The target was an AMP-dependent synthetase/ligase domain-containing protein from Planctomycetota.

Target sequence, possibly a single domain: MPSDLEQVRTIKSQTLAIIAELTANPKPTYYIDGQTVSWNDYLTNLQATVDWCERKLAGEEPFEIHSQGMT

Starting antibody Fv, numbered sequentially along VH and along VL: VH: QVQLQQSGPEVVKPGASVKMSCKASGYNFTSSAMHWVRQKPGQGLDWIGYIFIGLGYPDYDEKFKGKATLTSDTSTSTAYMELSSLRSEDTAVYYCARELDYREGGWAIAYWGQGTLVTVSS VL: DIVMTQSPDSLAVSLGERVTMNCKSSQSLLYSSRNKNALAWYQQKPGQSPKLLIYWASTRASGVPDRFSGSGSGTDFTLTISSVQAEDVAVYYCQQLLLSYTFGGGTKLEIK

Here is the predicted structure of the unmutated complex.
């Protein structure tokens, strides 16, 4: 089984691919798990998922490497 | 308008469990995290954990792991917290609170429920 | 865990005075992806739920009077009330949202 970090990276990569498809080929609505979701709501949910992934990855990696680049 | 309606007060004996609810309305329930916060009488705010509703994924402060269980039901827009093995020092008000979603700027707990008082007495 | 320390524990001031209160974290709150500090300030009036005042260290939440401002970066943060009003009697909490979402111990503000 992939590690939790590997799974989070996979989720992030897959979510970003969906976002790319939504922005390239927008539709007014989508059918997700049997429910109609607007383009704006779907995109917002995908962006929230990416943000959550980034939070999880930041908590596990040396955050100071990027910050130290400012010094 | 965003509303978080929490379940009513509970009075229980030591060793009991309680499951409280937080019904959300007026926003996209799956686009943000729901946080839970404890406030003991006369004391400060104590972060318990959150659940990212979009994935149903909970995260806990270390001291609440095994004590608190966070779940949600997207069909009813309701978040739940179960507290187990209650002791007298668990007497507190327990808040649910919604984090701003990505489009609102994120990373802030903007909307709070009214709190659920749990009293643990022998 | 990131420890959040607030000071002072309490203070009493006259109406219209400028008030500052401090929040210190045990490690940097800079979230480099957004170049912002993951710190929020909350107001809790007696008998009420907390209310968000400031997030990302310096962004005022919707509906919050402009007498409230946040500043600071890294590990040292300040909440300022430029001219204290009677309705500002409350306990003020800082919270880090980078890791484990820890609250500070609070600063109680009273009016003389």
């Amino acid at each position: 089984m992939p590690s939790d970090l590997e799974q989070v990276r996979t989720i992030k990569s897959q979510t970003l691919a969906i976002i790319a498809e939504l922005t390239a080929n927008p539709k007014p609505t989508y059918y997700i798990d049997g429910q109609t979701v607007s383009w704006n709501d779907y995109l917002t949910n995908l962006q929230a998922t990416v943000d959550w992934c980034e939070r999880k990855l930041a908590g596990e990696e040396p955050f100071e490497i990027h910050s130290q680049g400012m010094t | 308008q965003v509303q978080l309606q929490q379940s009513g007060p509970e009075v229980v004996k030591p060793g009991a469990s309680v499951k409280m609810s937080c019904k959300a309305s007026g926003y996209n329930f799956t686009s943000s995290a729901m946080h839970w916060v404890r406030q003991k009488p006369g004391q400060g705010l104590d972060w318990i954990g959150y659940i990212f509703i979009g994935l149903g994924y909970p995260d806990y402060d270390e001291k609440f792991k095994g004590k608190a269980t966070l779940t949600s039901d997207t069909s009813t827009s309701t978040a739940y917290m179960e507290l187990s093995s209650l002791r007298s020092e668990d007497t507190a008000v327990y808040y649910c609170a919604r984090e701003l979603d990505y489009r609102e700027g994120g990373w802030a707990i903007a909307y709070w429920g009214q709190g659920t008082l749990v009293t643990v007495s022998s | 865990d990131i420890v959040m320390t607030q000071s002072p524990d309490s203070l009493a001031v006259s109406l219209g005075e400028r008030v500052t209160m401090n929040c210190k974290s045990s490690q940097s709150l800079l979230y480099s992806s957004r170049n912002k500090n993951a710190l929020a300030w909350y107001q809790q009036k007696p008998g009420q739920s907390p209310k968000l005042l400031i997030y990302w260290a310096s962004t005022r939440a919707s509906g919050v009077p402009d007498r409230f401002s946040g500043s600071g970066s890294g590990t040292d943060f300040t909440l300022t009330i430029s001219s204290v009003q009677a309705e500002d009697v409350a306990v003020y909490y800082c919270q880090q949202l980078l890791l484990s979402y820890t609250f500070g111990g609070g600063t109680k503000l009273e009016i003389k």

Nothing was tested in the laboratory: all structures and effects on binding were predictions.

## Variant 1: VH 107 and VL 99

Introducing methionine in place of VH Trp107 and arginine in place of VL Leu99 gave a large improvement in predicted binding. In CDR-H3, methionine gave up tryptophan's hydrogen bond to target Asp51 but still lay against target Arg55. In CDR-L3, arginine touched target Gly59, as leucine had. New packing appeared elsewhere: VH Leu55 on target Thr49, VH Tyr102 on target Asp51, and VL Tyr31 on target Arg55. Flexible methionine may have let its neighbours settle closer, although neither substitution was tried alone. This variant became the template, the design on which further substitutions were made.

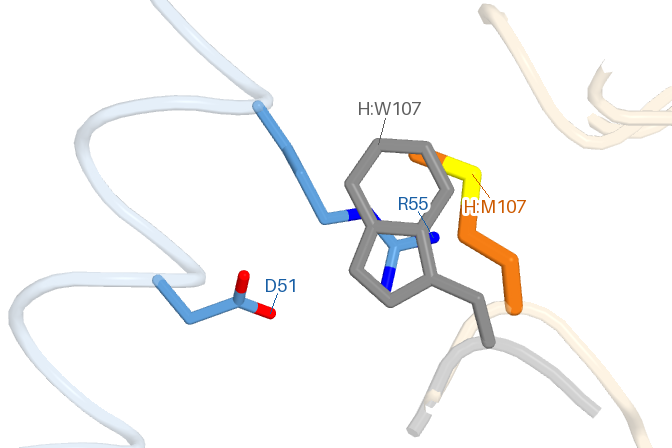
Methionine in place of VH Trp107 near target Asp51 and Arg55, with the old side chain gray, the new one orange and target residues blue. Only one of the repeated predictions is pictured each time, with dashes for its possible hydrogen bonds; the text counts only contacts that most of the models share.

## Variant 2: VH 28 and 103

Predicted affinity after placing histidine at VH Asn28 and asparagine at VH Arg103 was reduced. In CDR-H1, histidine traded a hydrogen bond to target Asn45 for contact with target Asp41. In CDR-H3, the shorter asparagine still hydrogen-bonded to target Thr44, but lost arginine's packing there and its bond to target Gln47. Either change could have been responsible, and neither was kept.

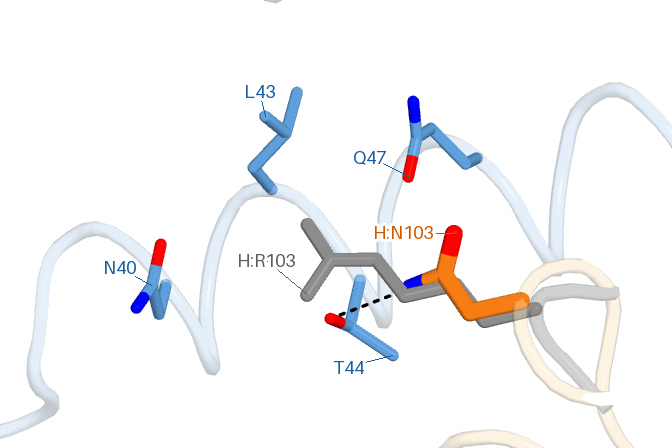
Asparagine in place of VH Arg103, with target Asn40, Leu43, Thr44 and Gln47.

## Variant 3: VH 103

What threonine in place of VH Arg103 produced was essentially unaltered predicted binding. Threonine only grazed target Thr44, and the hydrogen bonds to that residue and target Gln47 disappeared. Arginine's bonds therefore seemed to be worth little, which cast suspicion on the histidine in variant 2. The template retained arginine.

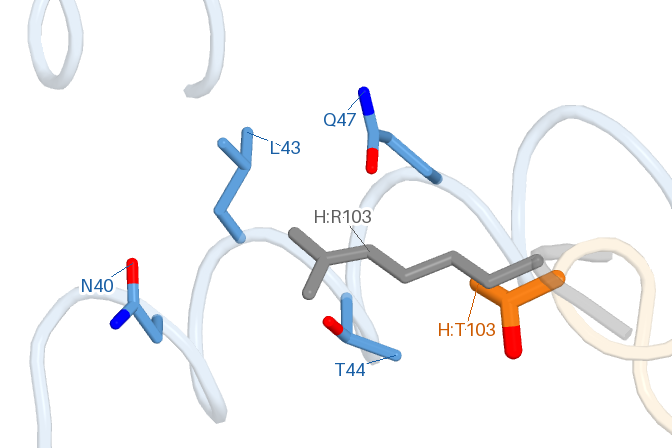
Threonine in place of VH Arg103, with target Asn40, Leu43, Thr44 and Gln47.

## Variant 4: VH 28 and 50

In this binder, tyrosine in place of VH Asn28 and phenylalanine in place of VH Tyr50 sharply reduced predicted binding. The new tyrosine rested on target Val37 and Asp41, without the hydrogen bond to target Asn45. In CDR-H2, phenylalanine stayed against target Trp52 but lacked the hydroxyl that had bonded to it.

The pose shifted, and VL Tyr101 lost its hydrogen bond to target Arg55. New contacts, including a salt bridge from VH Arg103 to target Asp41, evidently did not compensate. The pair was discarded.

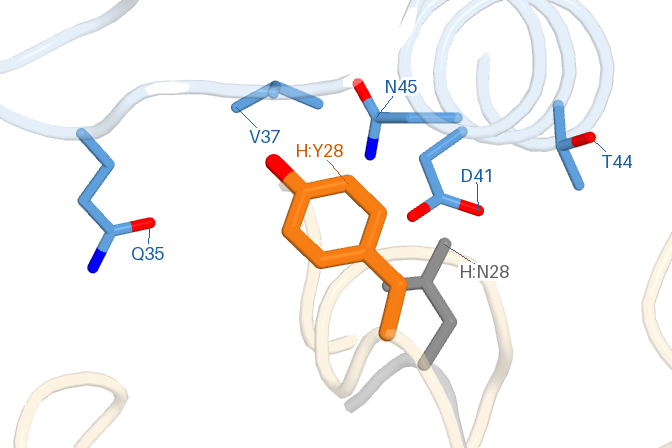
Tyrosine in place of VH Asn28, with target Val37, Asp41, Thr44 and Asn45.

## Variant 5: VH 107 and VL 99

Introducing tryptophan in place of VH Met107 and alanine in place of VL Arg99 brought a steep decline in predicted binding. Tryptophan regained its hydrogen bond to target Asp51 and lay against both Asp51 and Arg55, while alanine still touched target Gly59. However, VH Tyr102 left target Asp51, and VL Tyr31 and Tyr101 lost their contacts with target Arg55. The bulky indole may have crowded these tyrosines, though alanine could have shared the blame. The template stood.

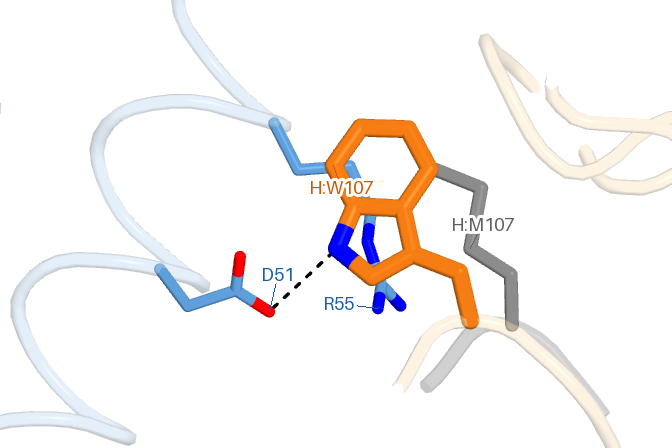
Tryptophan in place of VH Met107, with target Asp51 and Arg55.

## Variant 6: VH 106 and 107

With threonine in place of VH Gly106 and tryptophan in place of VH Met107, predicted affinity fell. Threonine only brushed target Asp51 and Arg55, where glycine had made no steady contact, and tryptophan took over methionine's packing on Arg55. Again VH Tyr102 came off target Asp51 and VL Tyr31 off target Arg55. Because VL Arg99 was still present, this strengthened the case for methionine, although replacing the glycine might itself have strained the loop. Both substitutions were dropped.

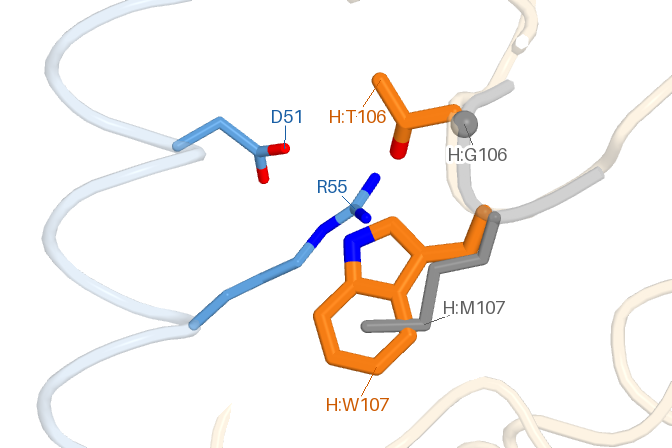
Threonine in place of VH Gly106 and tryptophan in place of VH Met107, with target Asp51 and Arg55.

## Variant 7: VH 57

Histidine in place of VH Tyr57 produced about the same predicted binding. This smaller ring in CDR-H2 kept the contact with target Trp52 but lost the one with target Lys56, suggesting that the latter was dispensable. Tyrosine stayed in the template.

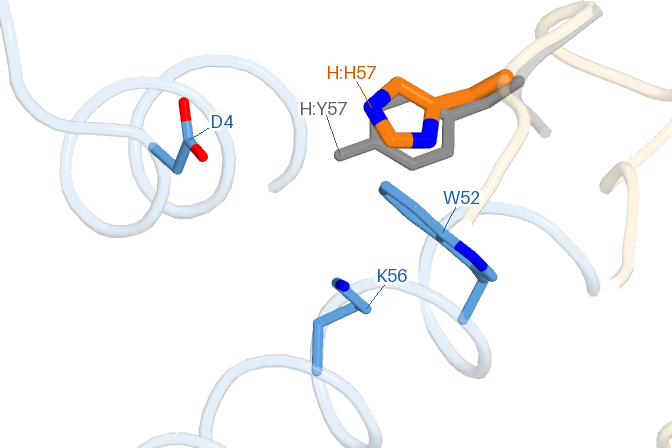
Histidine in place of VH Tyr57, with target Trp52 and Lys56.

## Variant 8: VH 55 and 103

Tryptophan in place of VH Leu55, together with histidine in place of VH Arg103, greatly weakened predicted binding. Like leucine, tryptophan sat against target Ile11, Thr49 and Trp52, and it added a hydrogen bond to Thr49. Histidine still touched target Thr44 and bonded to target Gln47, but lost the bond to Thr44. The contacts did not explain so large a drop. Since VH 103 had tolerated threonine, an oversized ring at VH 55 was the likelier cause. Neither was adopted.

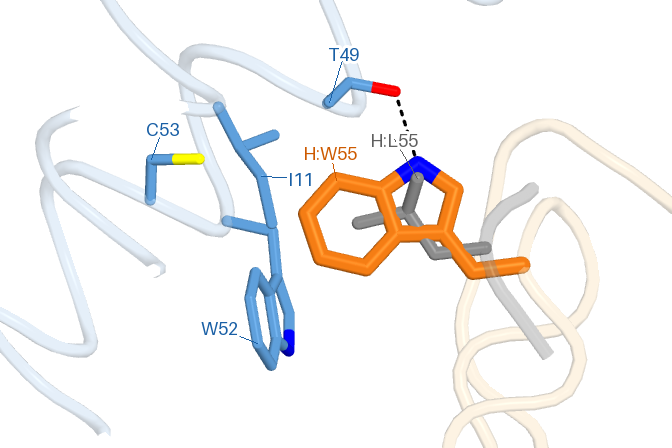
Tryptophan in place of VH Leu55, with target Ile11, Thr49 and Trp52.

## Variant 9: VL 33

Introducing glutamine in place of VL Ser33 gave no appreciable shift in predicted binding. Serine, in CDR-L1, had made no steady contact, and the longer glutamine only skimmed target Glu54 and Ala58, apparently too lightly to matter. The template was unchanged.

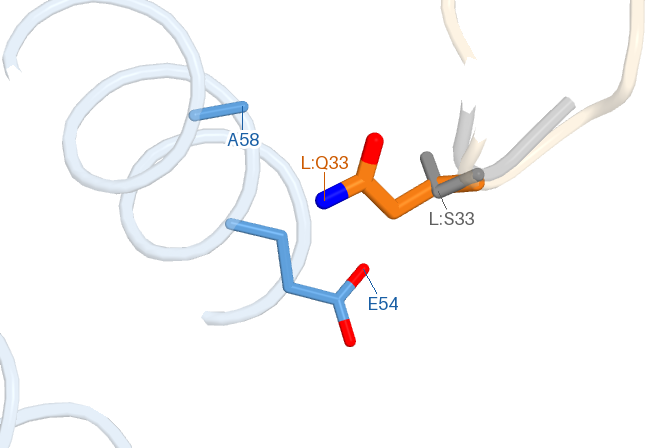
Glutamine in place of VL Ser33, with target Glu54 and Ala58.

## Variant 10: VH 30 and VL 33

Predicted affinity with proline in place of VH Thr30 and glutamine in place of VL Ser33 was improved. Proline made the same marginal contact with target Asn45 as threonine, and glutamine again skimmed target Glu54 and Ala58, so contacts did not account for the gain. Glutamine alone had been neutral, which pointed to proline, by itself or in combination. Its ring restricts the backbone and may have steadied CDR-H1. Both substitutions entered the template.

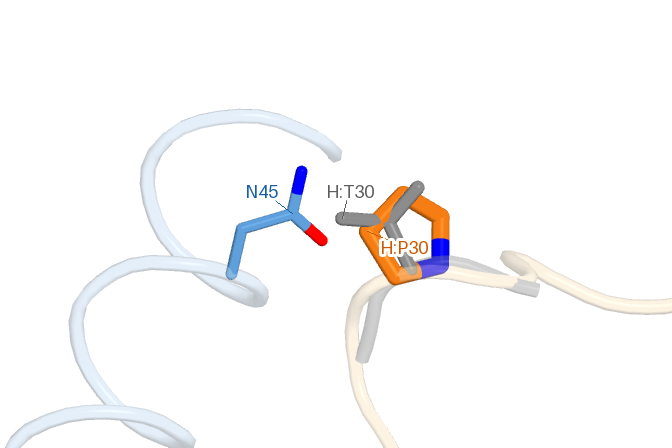
Proline in place of VH Thr30, with target Asn45.

## Variant 11: VH 57 and VL 34

What aspartate in place of VH Tyr57 and lysine in place of VL Arg34 produced was weaker predicted binding. Aspartate touched target Trp52 but no longer Lys56, much as histidine had, though a carboxylate is generally a poorer partner for an indole face. Lysine preserved the positive charge in CDR-L1 but not the salt bridge to target Asp51, perhaps for want of arginine's reach. VH Tyr102 gained a hydrogen bond to target Gln47, which was apparently not enough. The pair was set aside.

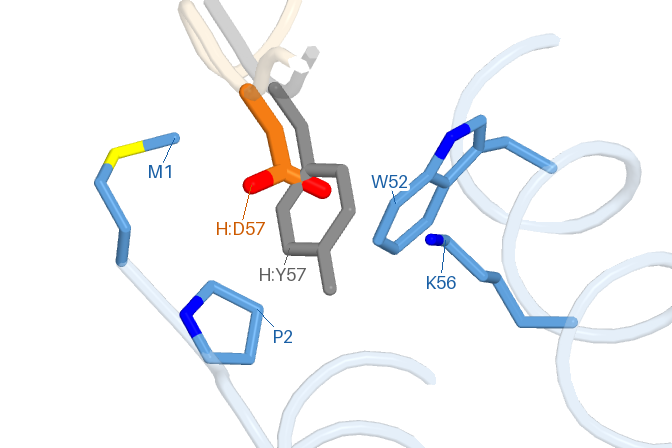
Aspartate in place of VH Tyr57, with target Trp52 and Lys56.

## Variant 12: VL 97

In this binder, tyrosine in place of VL Leu97 reduced predicted binding. Leucine, in CDR-L3, had been in slight contact with target Arg55, whereas tyrosine made no steady contact. VL Tyr31 also came away from target Arg55, and VL Arg99 from target Gly59. Leucine probably helped position these neighbours, and it was retained.

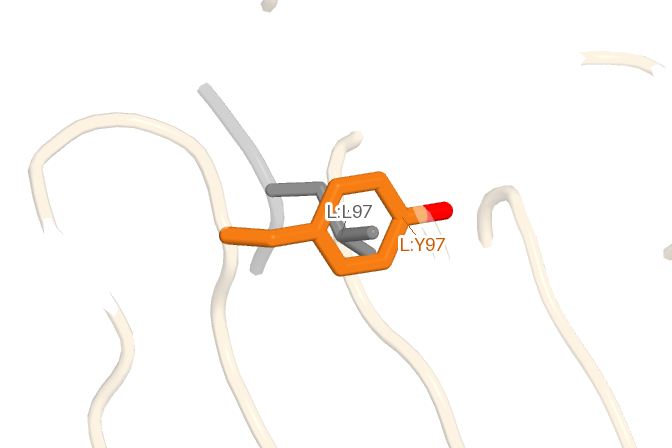
Tyrosine in place of VL Leu97, with no target residue near enough to be drawn.

## Variant 13: VH 28 and VL 27

Introducing histidine in place of VH Asn28 and valine in place of VL Gln27 led to a decline in predicted binding. Neither residue at VL 27 engaged the target steadily. Histidine lay on target Val37 and Asp41 and again lacked the hydrogen bond to target Asn45. VH Asp101 gained contact with target Thr44, while VH Tyr102 lost target Asp51. Every variant with a ring at VH 28 had fared worse, suggesting a preference for the small amide, though each carried a second substitution. The template stood.

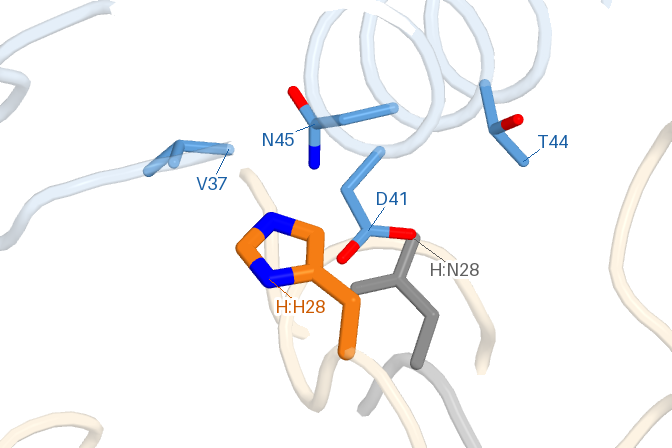
Histidine in place of VH Asn28, with target Val37, Asp41, Thr44 and Asn45.

## Variant 14: VH 99 and VL 34

After aspartate replaced VH Glu99 and serine replaced VL Arg34, predicted affinity was greatly reduced. The complex could not be modelled reliably, so the new contacts were unknown. In the template, VH Glu99 of CDR-H3 formed a salt bridge with target Arg55, and VL Arg34 with target Asp51. Shortening the acid while removing the base plausibly broke both. Neither substitution was kept.

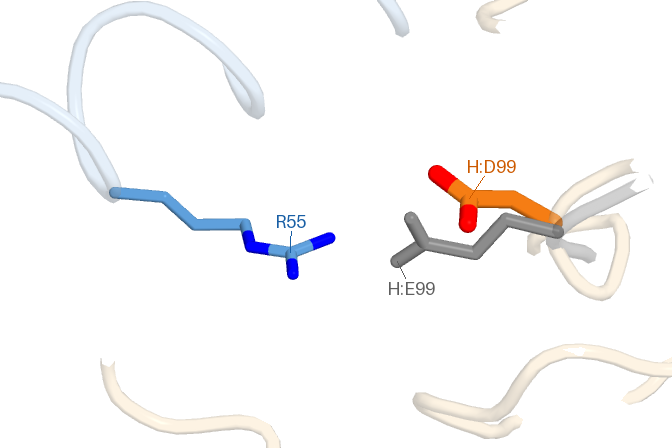
Aspartate in place of VH Glu99 near target Arg55, with the variant laid onto the template's pose.

## Variant 15: VH 54

Arginine in place of VH Gly54 produced tighter predicted binding. Glycine had offered no steady contact from this CDR-H2 position, whereas arginine lay along target Asn45 and hydrogen-bonded to target Thr49. VH Asn28 also gained a hydrogen bond to the backbone of target Asp41, and the VH Ser31 backbone bonded to target Asn45. The long side chain seemed to fill unused polar space and help seat CDR-H1. This variant became the template.

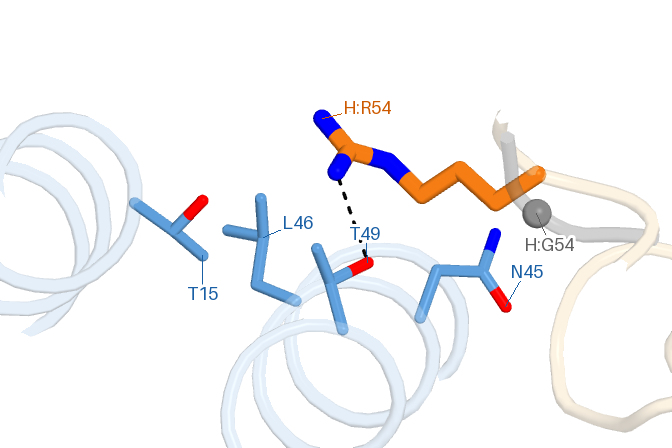
Arginine in place of VH Gly54, with target Thr15, Asn45, Leu46 and Thr49.

## Variant 16: VH 52

Glycine in place of VH Phe52 severely reduced predicted binding and left no trustworthy pose. The CDR-H2 phenyl ring had covered target Ala48, Thr49 and Trp52. Removing it probably emptied the middle of a hydrophobic contact and may have loosened the loop. Phenylalanine was retained.

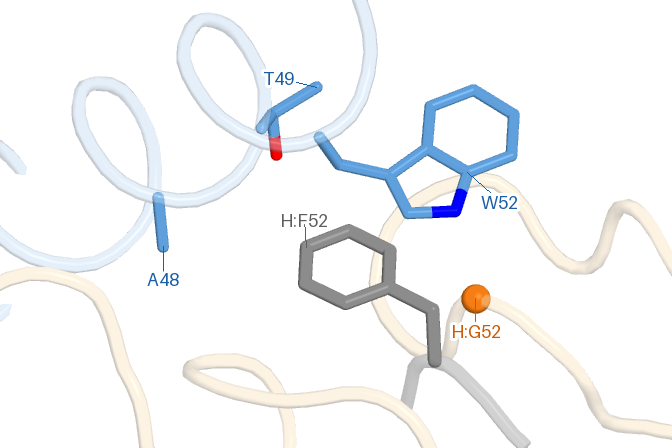
Glycine in place of VH Phe52, with target Ala48, Thr49 and Trp52.

## Variant 17: VH 102 and 103

Introducing glutamate in place of VH Tyr102 and leucine in place of VH Arg103 gave a decline in predicted binding. Tyrosine had rested on target Gln47 and Asp51, whereas glutamate brought a negative charge close to that aspartate. Leucine only grazed target Thr44, without arginine's hydrogen bonds to target Asn40, Thr44 and Gln47. Given the earlier tolerance of threonine at VH 103, lost packing and repulsion at VH 102 were the likelier explanation. Both were discarded.

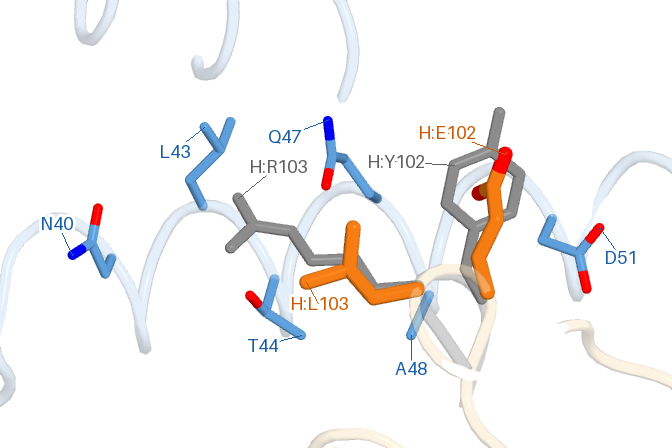
Glutamate in place of VH Tyr102 and leucine in place of VH Arg103, with target Asn40, Thr44, Gln47 and Asp51.

## The resulting design

Variant 15 was best overall, with a confidently modelled interface and far better predicted binding than the starting Fv. It carried VH Pro30, Arg54 and Met107, and VL Gln33 and Arg99.

Final sequence: VH: QVQLQQSGPEVVKPGASVKMSCKASGYNFPSSAMHWVRQKPGQGLDWIGYIFIRLGYPDYDEKFKGKATLTSDTSTSTAYMELSSLRSEDTAVYYCARELDYREGGMAIAYWGQGTLVTVSS VL: DIVMTQSPDSLAVSLGERVTMNCKSSQSLLYSQRNKNALAWYQQKPGQSPKLLIYWASTRASGVPDRFSGSGSGTDFTLTISSVQAEDVAVYYCQQLLRSYTFGGGTKLEIK

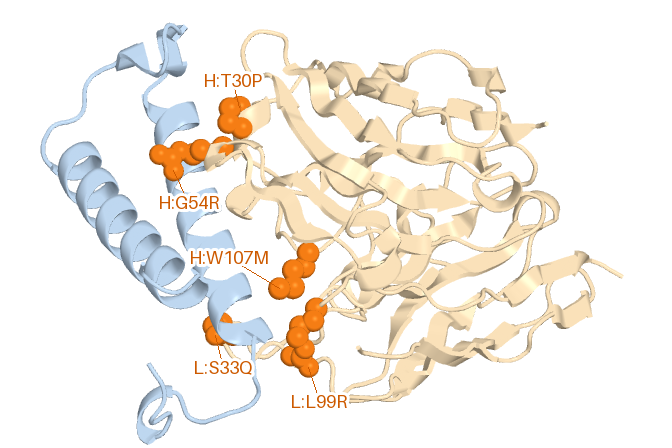
The final complex, with the target pale blue, the binder pale orange and side chains that differ from the start as orange spheres.

## What the predictions favored

The predictions favored a binder covering the target's helical surface from Asn40 to Gly59. Around target Trp52, they favored aromatic VH Phe52, medium-sized hydrophobic VH Leu55, VH Tyr50 with its hydroxyl, and tyrosine or histidine at VH 57. The charged patch suited long, complementary side chains: VH Glu99 for target Arg55 and VL Arg34 for target Asp51. VH Asp59 paired with target Lys56 but was never varied.

The better models combined flexible VH Met107 and VL Arg99 with tyrosines at VH 102, VL 31 and VL 101 around target Asp51 and Arg55. Near target Asn45, they favored polar VH Asn28 and Arg54, with proline at VH 30. VH 103 and VL 33 showed some latitude.

The clearest things to avoid, each tested alone, were removing the ring of VH Phe52 and enlarging VL Leu97 to tyrosine. Paired substitutions also argued against tryptophan at VH 55 or 107, rings at VH 28, shortened salt-bridge partners, and an acid beside target Asp51.